Researcher: The target is a DUF4250 domain-containing protein from Gammaproteobacteria, possibly just one domain of it, and the binder is a nanobody.

Target sequence: MSLTRYATMDPLMLMSIVNMKLRDECPTLEDLARRYDISMSGLQERLAQAGYHYQPATNQFIQV

Starting nanobody: EVQLLESGGGLVQPGGSLRLSCAASGFTLSKYSLSWVRQAPGKGPEWVSGISSGGGQAYYADSVQGRFTISRDNSKNTLYLQMNSLRAEDTAVYYCARLDNSPRRGTNLDNLFGSRGQGTLVTVSS

Folding the sequences together gives this model.
Amino acid sequence: MSLTRYATMDPLMLMSIVNMKLRDECPTLEDLARRYDISMSGLQERLAQAGYHYQPATNQFIQV
Amino acid sequence: EVQLLESGGGLVQPGGSLRLSCAASGFTLSKYSLSWVRQAPGKGPEWVSGISSGGGQAYYADSVQGRFTISRDNSKNTLYLQMNSLRAEDTAVYYCARLDNSPRRGTNLDNLFGSRGQGTLVTVSS
């Protein structure tokens, strides 16, 4: 999946895909952003607008 | 009780087609975002396709874009994945999953897809 379209993706779908990659492939959000060549701050902002925030301790986005 | 039952897998030659079905019970399928996820032997799970709740906007992994089509039939409470132009790398167990509308406490694969079926095996033999 190309994550460059994250701004137009259903945010629940986006959060789910990102969390799967963070669990299985990428040990940090920085690694995910680098691997998929996307803006880390842009991804976080898109998900935050939908109520999802990155929790470094679990390497997952959660709803706050 | 929420249940998802995948079917339609089988052995197919490269270039062939299969249609997977996912019969849902215990919930109204159109009220949830849904995904097809696959797991090839010796590999981690891979998201394949998703369909949003309500209006049903469809999404596809780059590896299947243009070859696979996700759809649903609300009258039968059933999700479908039409797979065309199959390749050896499409060999996997395919799971239909209901996305959690309130994903608190983070999500691993099991939490992310708290309701999924047993899977249906697709084998693409060269």

Where is the site?

Modeller: It is a largely helical surface bordered by loops and strands. Nothing here comes from an assay: the structures and all effects on binding are a model's predictions. Numbering is sequential along each chain, not by an antibody scheme.

At the start, the binder's CDR3 loop meets target Leu12, Met13, Ser16, Met20 and Tyr52. CDR2 lies against target Met9 and Asp10, and the framework touches Met1, Ile17 and Asp24.

Researcher: With that design as the current lead, what does R105N in CDR3 do?

Modeller: Predicted affinity is about the same. Arg105 has no stable target contact, and asparagine only grazes target Ile62. Binder Ser52 and Leu99 lose some packing, at no evident cost.

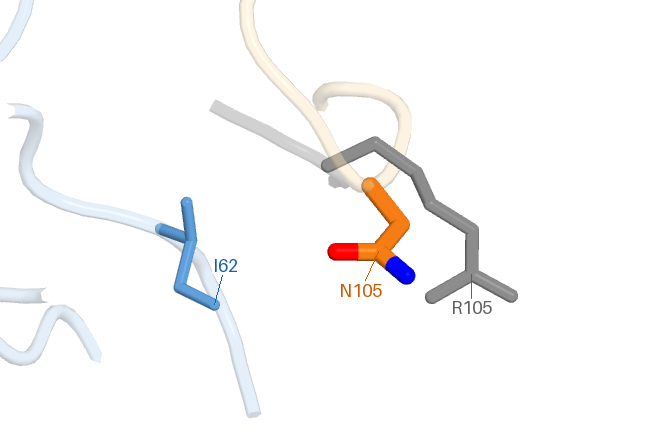
R105N beside target Ile62, with the old side chain gray, the new one orange and target residues blue. Dashes in these pictures mark polar contacts in a single prediction; the description keeps to bonds found in a majority of the models.

Researcher: And P103L, in the same loop?

Modeller: Predicted binding hardly changes. Pro103 rests against target Tyr52, whereas leucine brushes Met15 and Gln63, so the proline's packing seems dispensable.

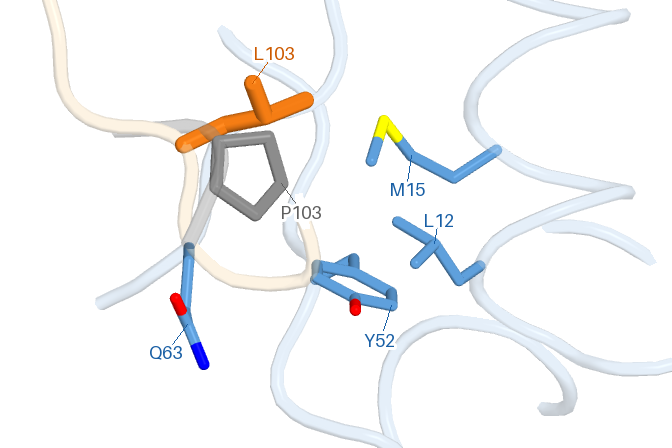
P103L with target Leu12, Met15, Tyr52 and Gln63.

Researcher: What about G50M in CDR2?

Modeller: Predicted affinity falls. Gly50 just reaches target Met13, and the mutant has no reliable pose. There may be too little room for a side chain.

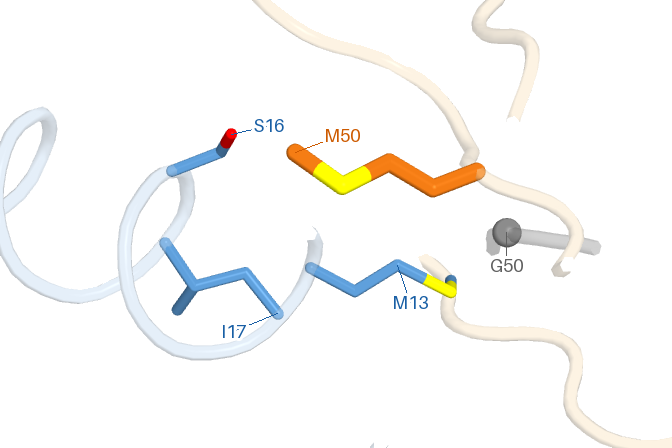
G50M with target Met13, Ser16 and Ile17.

Researcher: How does L99D in CDR3 fare?

Modeller: It is predicted to bind worse. Leu99 nestles against target Leu12, Met13 and Ser16. The mutant's placement is uncertain, but burying a charge on that mostly hydrophobic patch is probably costly.

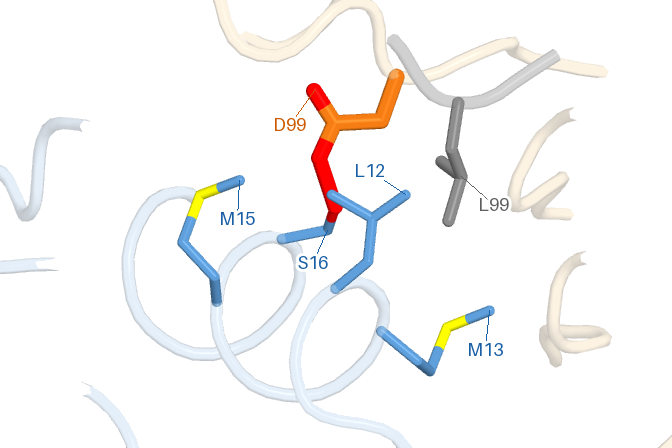
L99D with target Leu12, Met13, Met15 and Ser16.

Researcher: And the opposite charge, L99R?

Modeller: Predicted affinity falls sharply, again without a dependable pose. With both charges disfavored, the patch under Leu99 appears to prefer a nonpolar partner.

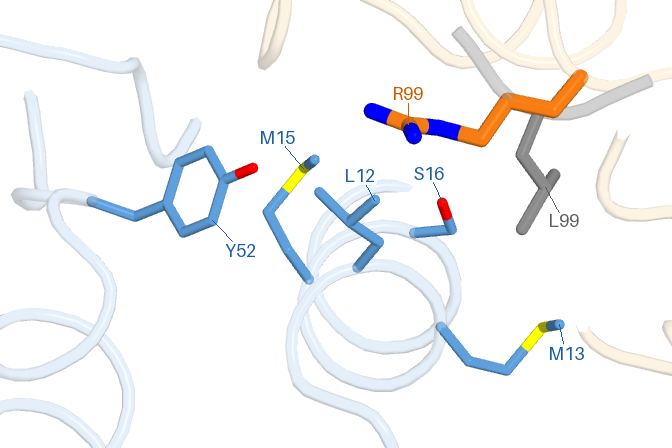
L99R with target Leu12, Met13, Met15, Ser16 and Tyr52.

Researcher: Back in CDR2, what does G50T do?

Modeller: This mutant is much less likely to bind, by the model, and cannot be placed with confidence. Threonine branches close to the backbone, which might crowd the spot where glycine approaches target Met13.

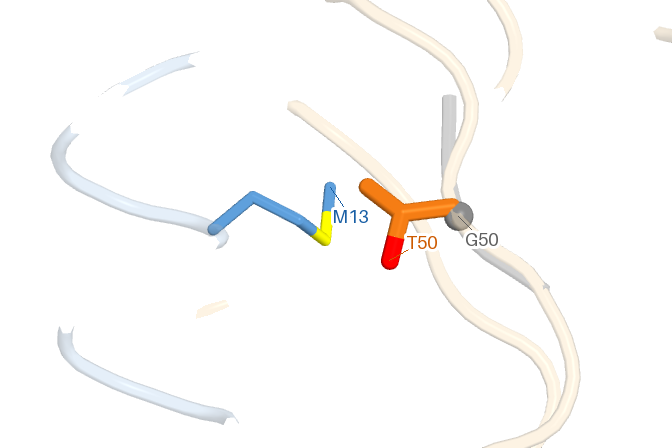
G50T laid onto the earlier design's pose, with target Met13.

Researcher: What about D110N in CDR3?

Modeller: Predicted affinity stays roughly level. Both side chains only skim target Arg23, suggesting the negative charge contributes little. Binder Leu109 gains packing against target Gln60 without clear benefit.

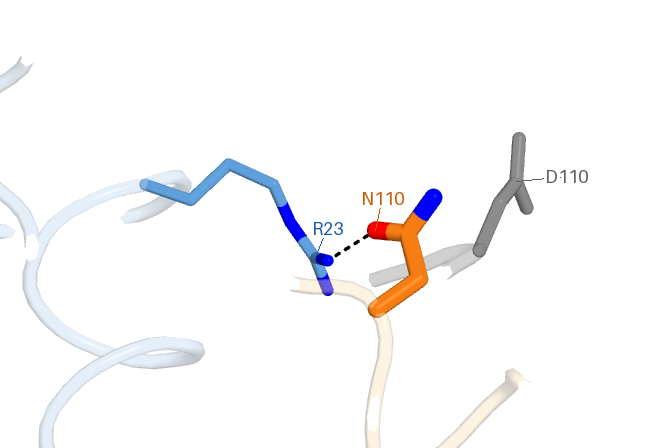
D110N with target Arg23, the old binder laid onto the new pose.

Researcher: And G50A?

Modeller: Predicted affinity decreases, and no trustworthy pose emerges. Even a methyl group is disfavored, so glycine may allow a close approach to target Met13, or a backbone shape the others resist.

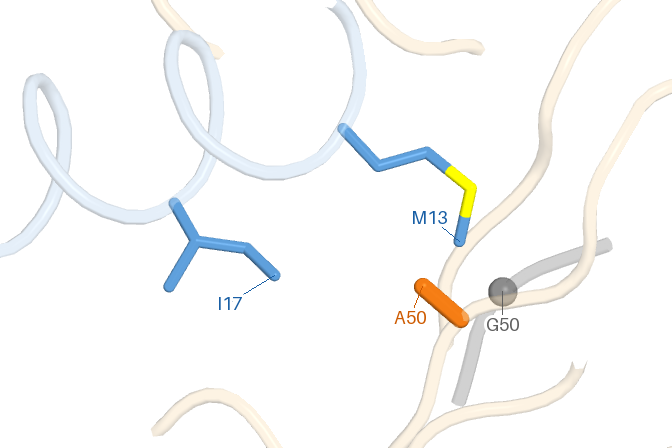
G50A with target Met13 and Ile17.

Researcher: What happens with Y59K in CDR2?

Modeller: The mutant is predicted to bind worse. Tyr59 lies against target Met9 and Asp10 and hydrogen-bonds to the Asp10 backbone. Lysine leaves the pose unresolved, perhaps because a flexible, charged chain cannot replace the ring.

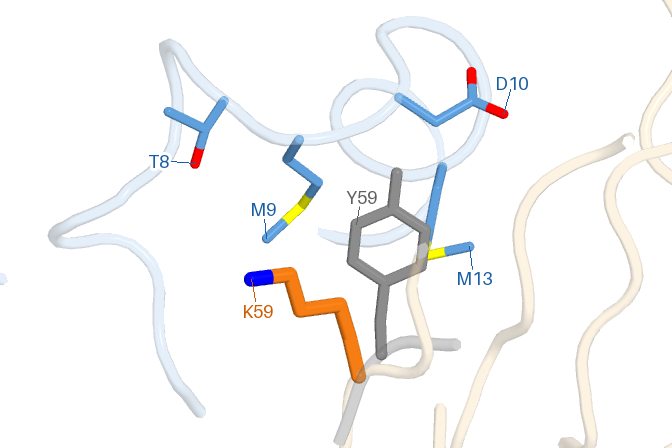
Y59K with target Thr8, Met9, Asp10 and Met13.

Researcher: And Y59R?

Modeller: Predicted affinity decreases steeply, with no convincing pose. Arginine has a flat end and donates hydrogen bonds, but apparently cannot reproduce tyrosine's fit against the target loop.

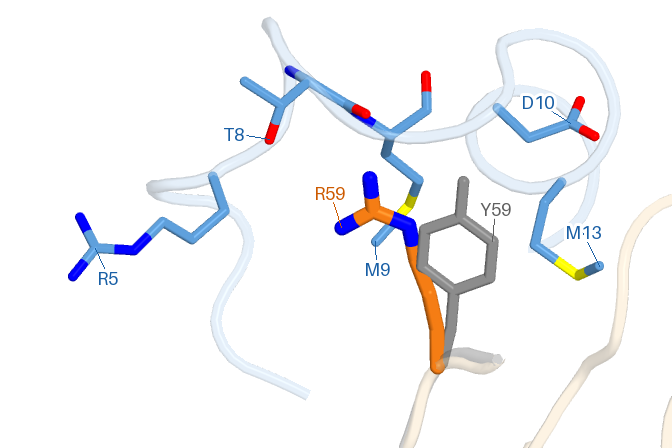
Y59R laid onto the earlier design's pose, with target Arg5, Thr8, Met9, Asp10 and Met13.

Researcher: What does P103T do in CDR3?

Modeller: It is predicted to bind about equally well. Packing against target Tyr52 gives way to a light touch on Gln63, and binder Asp62 leaves target Met1. The starting design remains the current lead.

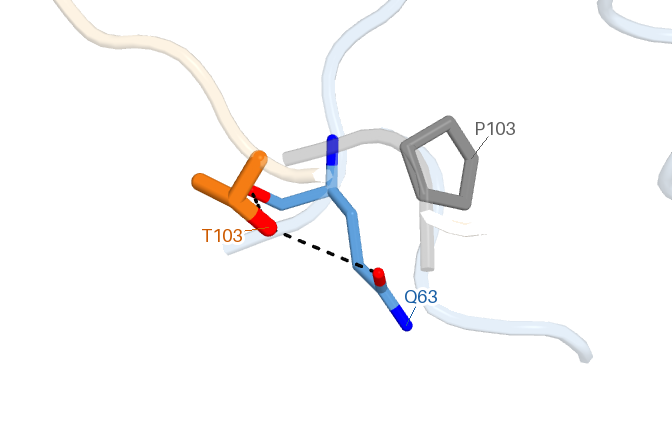
P103T with target Gln63, the old binder laid onto the new pose.

Researcher: And L112P, further along CDR3?

Modeller: Predicted affinity rises. Leu112 contacts target Ser16 and Met20, while proline sits against Asn19, Met20 and Arg23. Hydrogen bonds also appear from the binder's Asn101 backbone to target Tyr52, and from binder Ser102 and the Pro103 backbone to target Gln63. Proline restricts the backbone, so it may hold the loop in a shape that suits this surface. This mutant becomes the current lead.

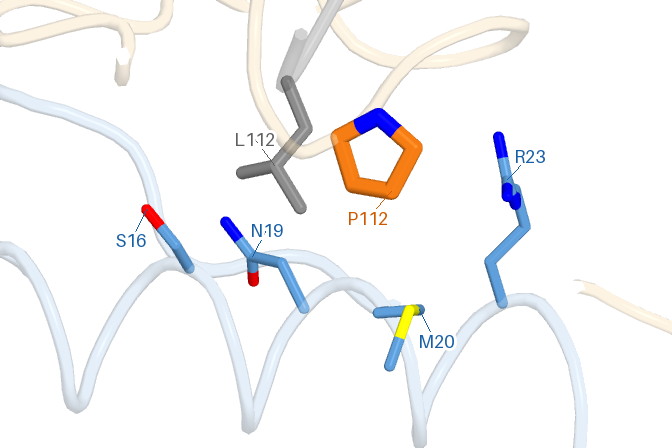
L112P with target Ser16, Asn19, Met20 and Arg23.

Researcher: What does D110P do on that background?

Modeller: Predicted affinity increases greatly. In the current lead, the Asp110 backbone hydrogen-bonds to target Arg23. Proline instead fits against target Asn19, Gln60 and Ile62, spanning helix and strand.

Binder Ser33 gains a hydrogen bond to target Asp10, and binder Tyr59 one to the target's Thr8 backbone. Asn101 now bonds to target Tyr52 through its side chain instead of its backbone, while Ser102 loses its bond to target Gln63 and Leu99 leaves target Ser16. Since asparagine at 110 makes little difference in the starting design, the ring's packing and stiffness probably matter more than removing the charge. The current lead now carries both new prolines.

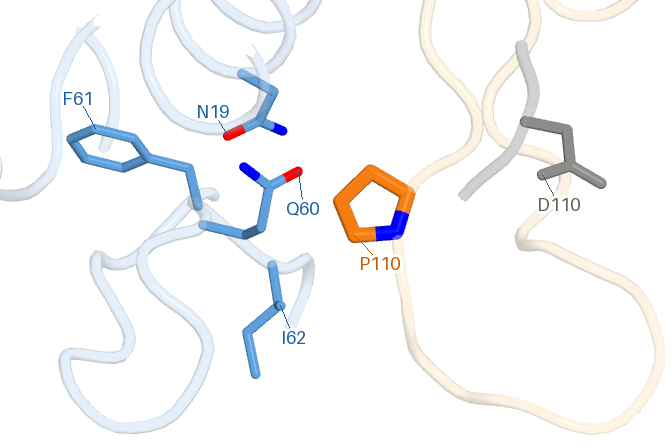
D110P with target Asn19, Gln60, Phe61 and Ile62, the old binder laid onto the new pose.

Researcher: How does Y59L compare with it?

Modeller: It is predicted to bind far worse and has no reliable pose. Tyr59 now bonds to the backbone of target Thr8 and Asp10 and presses against Met9 and Met13. Leucine lacks both ring and hydroxyl, so hydrophobicity alone seems insufficient.

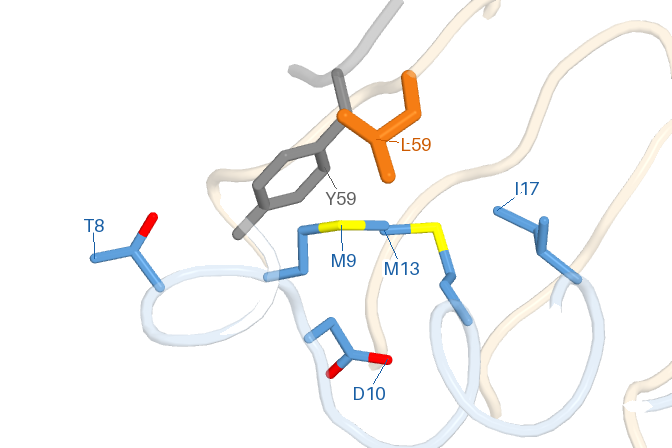
Y59L with target Thr8, Met9, Asp10, Met13 and Ile17.

Researcher: And Q57E, also in CDR2?

Modeller: Predicted affinity falls a long way. Neither residue has a lasting target contact, so direct contacts do not explain it. Elsewhere, binder Tyr59, Asn101 and Pro110 lose their respective links to target Thr8, Tyr52 and Asn19.

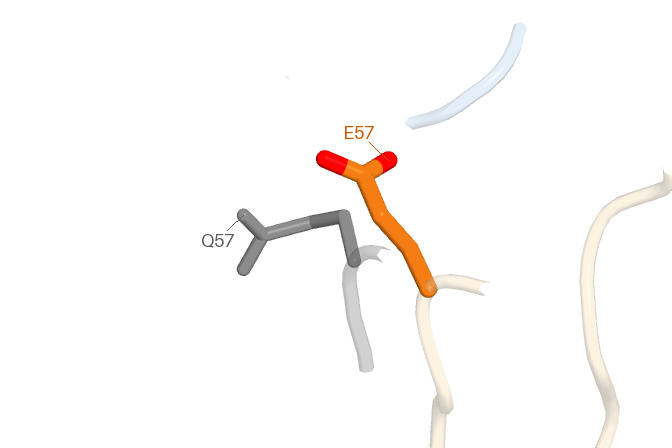
Q57E, with no target residue close enough to draw.

Researcher: What about N108Y in CDR3?

Modeller: By the model, binding is far less likely. Asn108 grazes target Ile62, and tyrosine only brushes Arg23. Binder Pro110 and Pro112 gain contacts with that arginine, but the same links to target Thr8, Tyr52 and Asn19 disappear. The bulky ring may displace the loop.

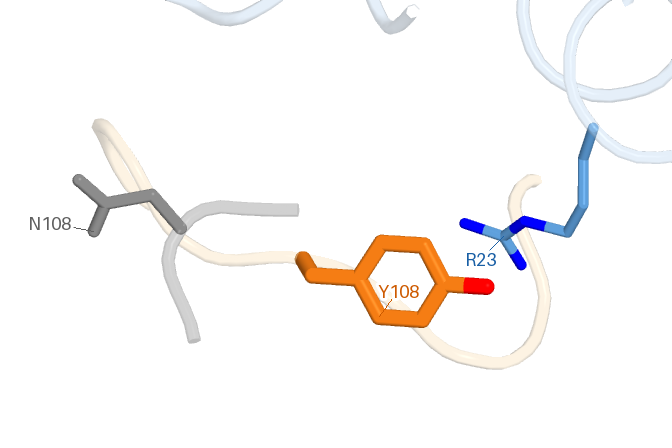
N108Y with target Arg23, the old binder laid onto the new pose.

Researcher: And R104K in that loop?

Modeller: Predicted affinity is essentially unchanged, and the current lead stays. Neither side chain holds onto the target. Binder Tyr59 loses its bond to target Thr8, suggesting that this bond alone is not decisive.

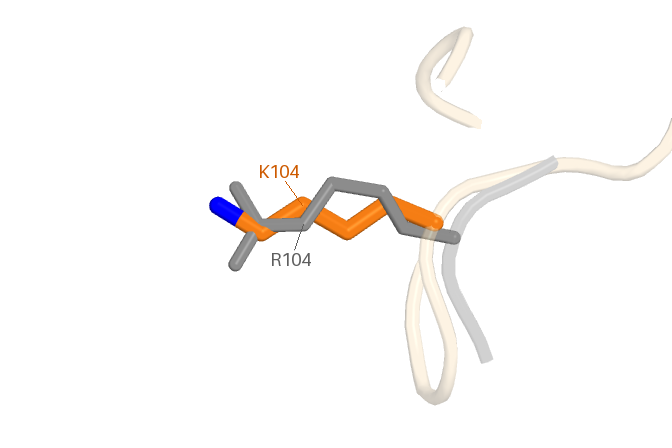
R104K, with no target residue near enough to show.

Researcher: What does S33T in CDR1 do?

Modeller: Predicted affinity decreases sharply. Ser33 hydrogen-bonds to target Asp10, whereas threonine merely skims Leu12 and Met13. CDR3 picks up contacts with target Met15, Ser16 and Arg23, but the links to Thr8, Tyr52 and Asn19 go. The added methyl may keep the hydroxyl from reaching the carboxylate.

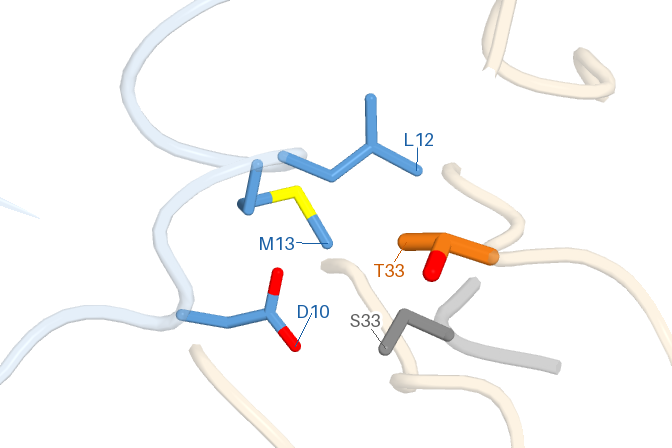
S33T with target Asp10, Leu12 and Met13.

Researcher: And S33N?

Modeller: It is predicted to bind much worse. Asparagine leans on target Met13 instead of bonding to Asp10. Binder Pro45 shifts from target Met20 to Asp24, CDR3 gains packing on Met15 and Ser16, and the bonds to Thr8 and Tyr52 are lost. Polarity alone seems inadequate without serine's small size.

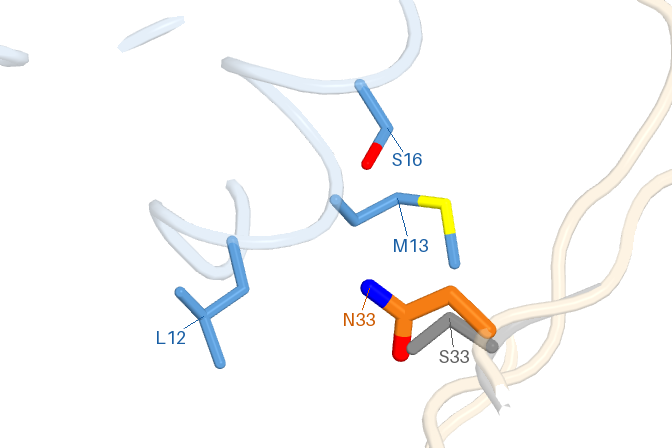
S33N with target Leu12, Met13 and Ser16, the old binder laid onto the new pose.

Researcher: Which design is best overall?

Modeller: The one with the substitutions L112P and D110P. It is predicted to bind far better than the start, with moderate confidence in its modelled interface.

Final sequence: EVQLLESGGGLVQPGGSLRLSCAASGFTLSKYSLSWVRQAPGKGPEWVSGISSGGGQAYYADSVQGRFTISRDNSKNTLYLQMNSLRAEDTAVYYCARLDNSPRRGTNLPNPFGSRGQGTLVTVSS

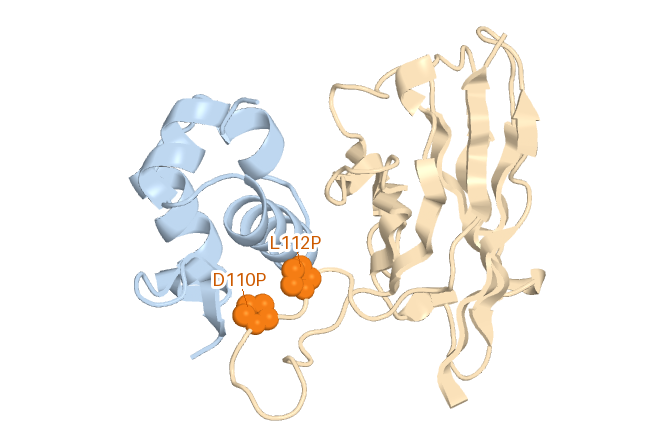
The final complex, target pale blue and binder pale orange, with side chains that differ from the start as orange spheres.

Researcher: What does this target want from a binder?

Modeller: The predictions favor rigid, compact side chains late in CDR3: Pro110 against target Asn19, Gln60 and Ile62, and Pro112 against Ser16, Asn19 and Met20. They also favor nonpolar Leu99 over target Leu12 and Met13. Binder Pro45, Trp47 and Phe113 extend the packing along the helix, and Asn101 bonds to target Tyr52, though no substitution tests these.

Around target Asp10 and Met13, they favor a small hydroxyl at binder position 33, glycine at 50, and tyrosine's ring and hydroxyl at 59. Binder positions 103 to 105 tolerate the substitutions tried. The predictions argue against charge at 99, larger residues at 33 or 50, replacing Tyr59, glutamate at 57 and tyrosine at 108.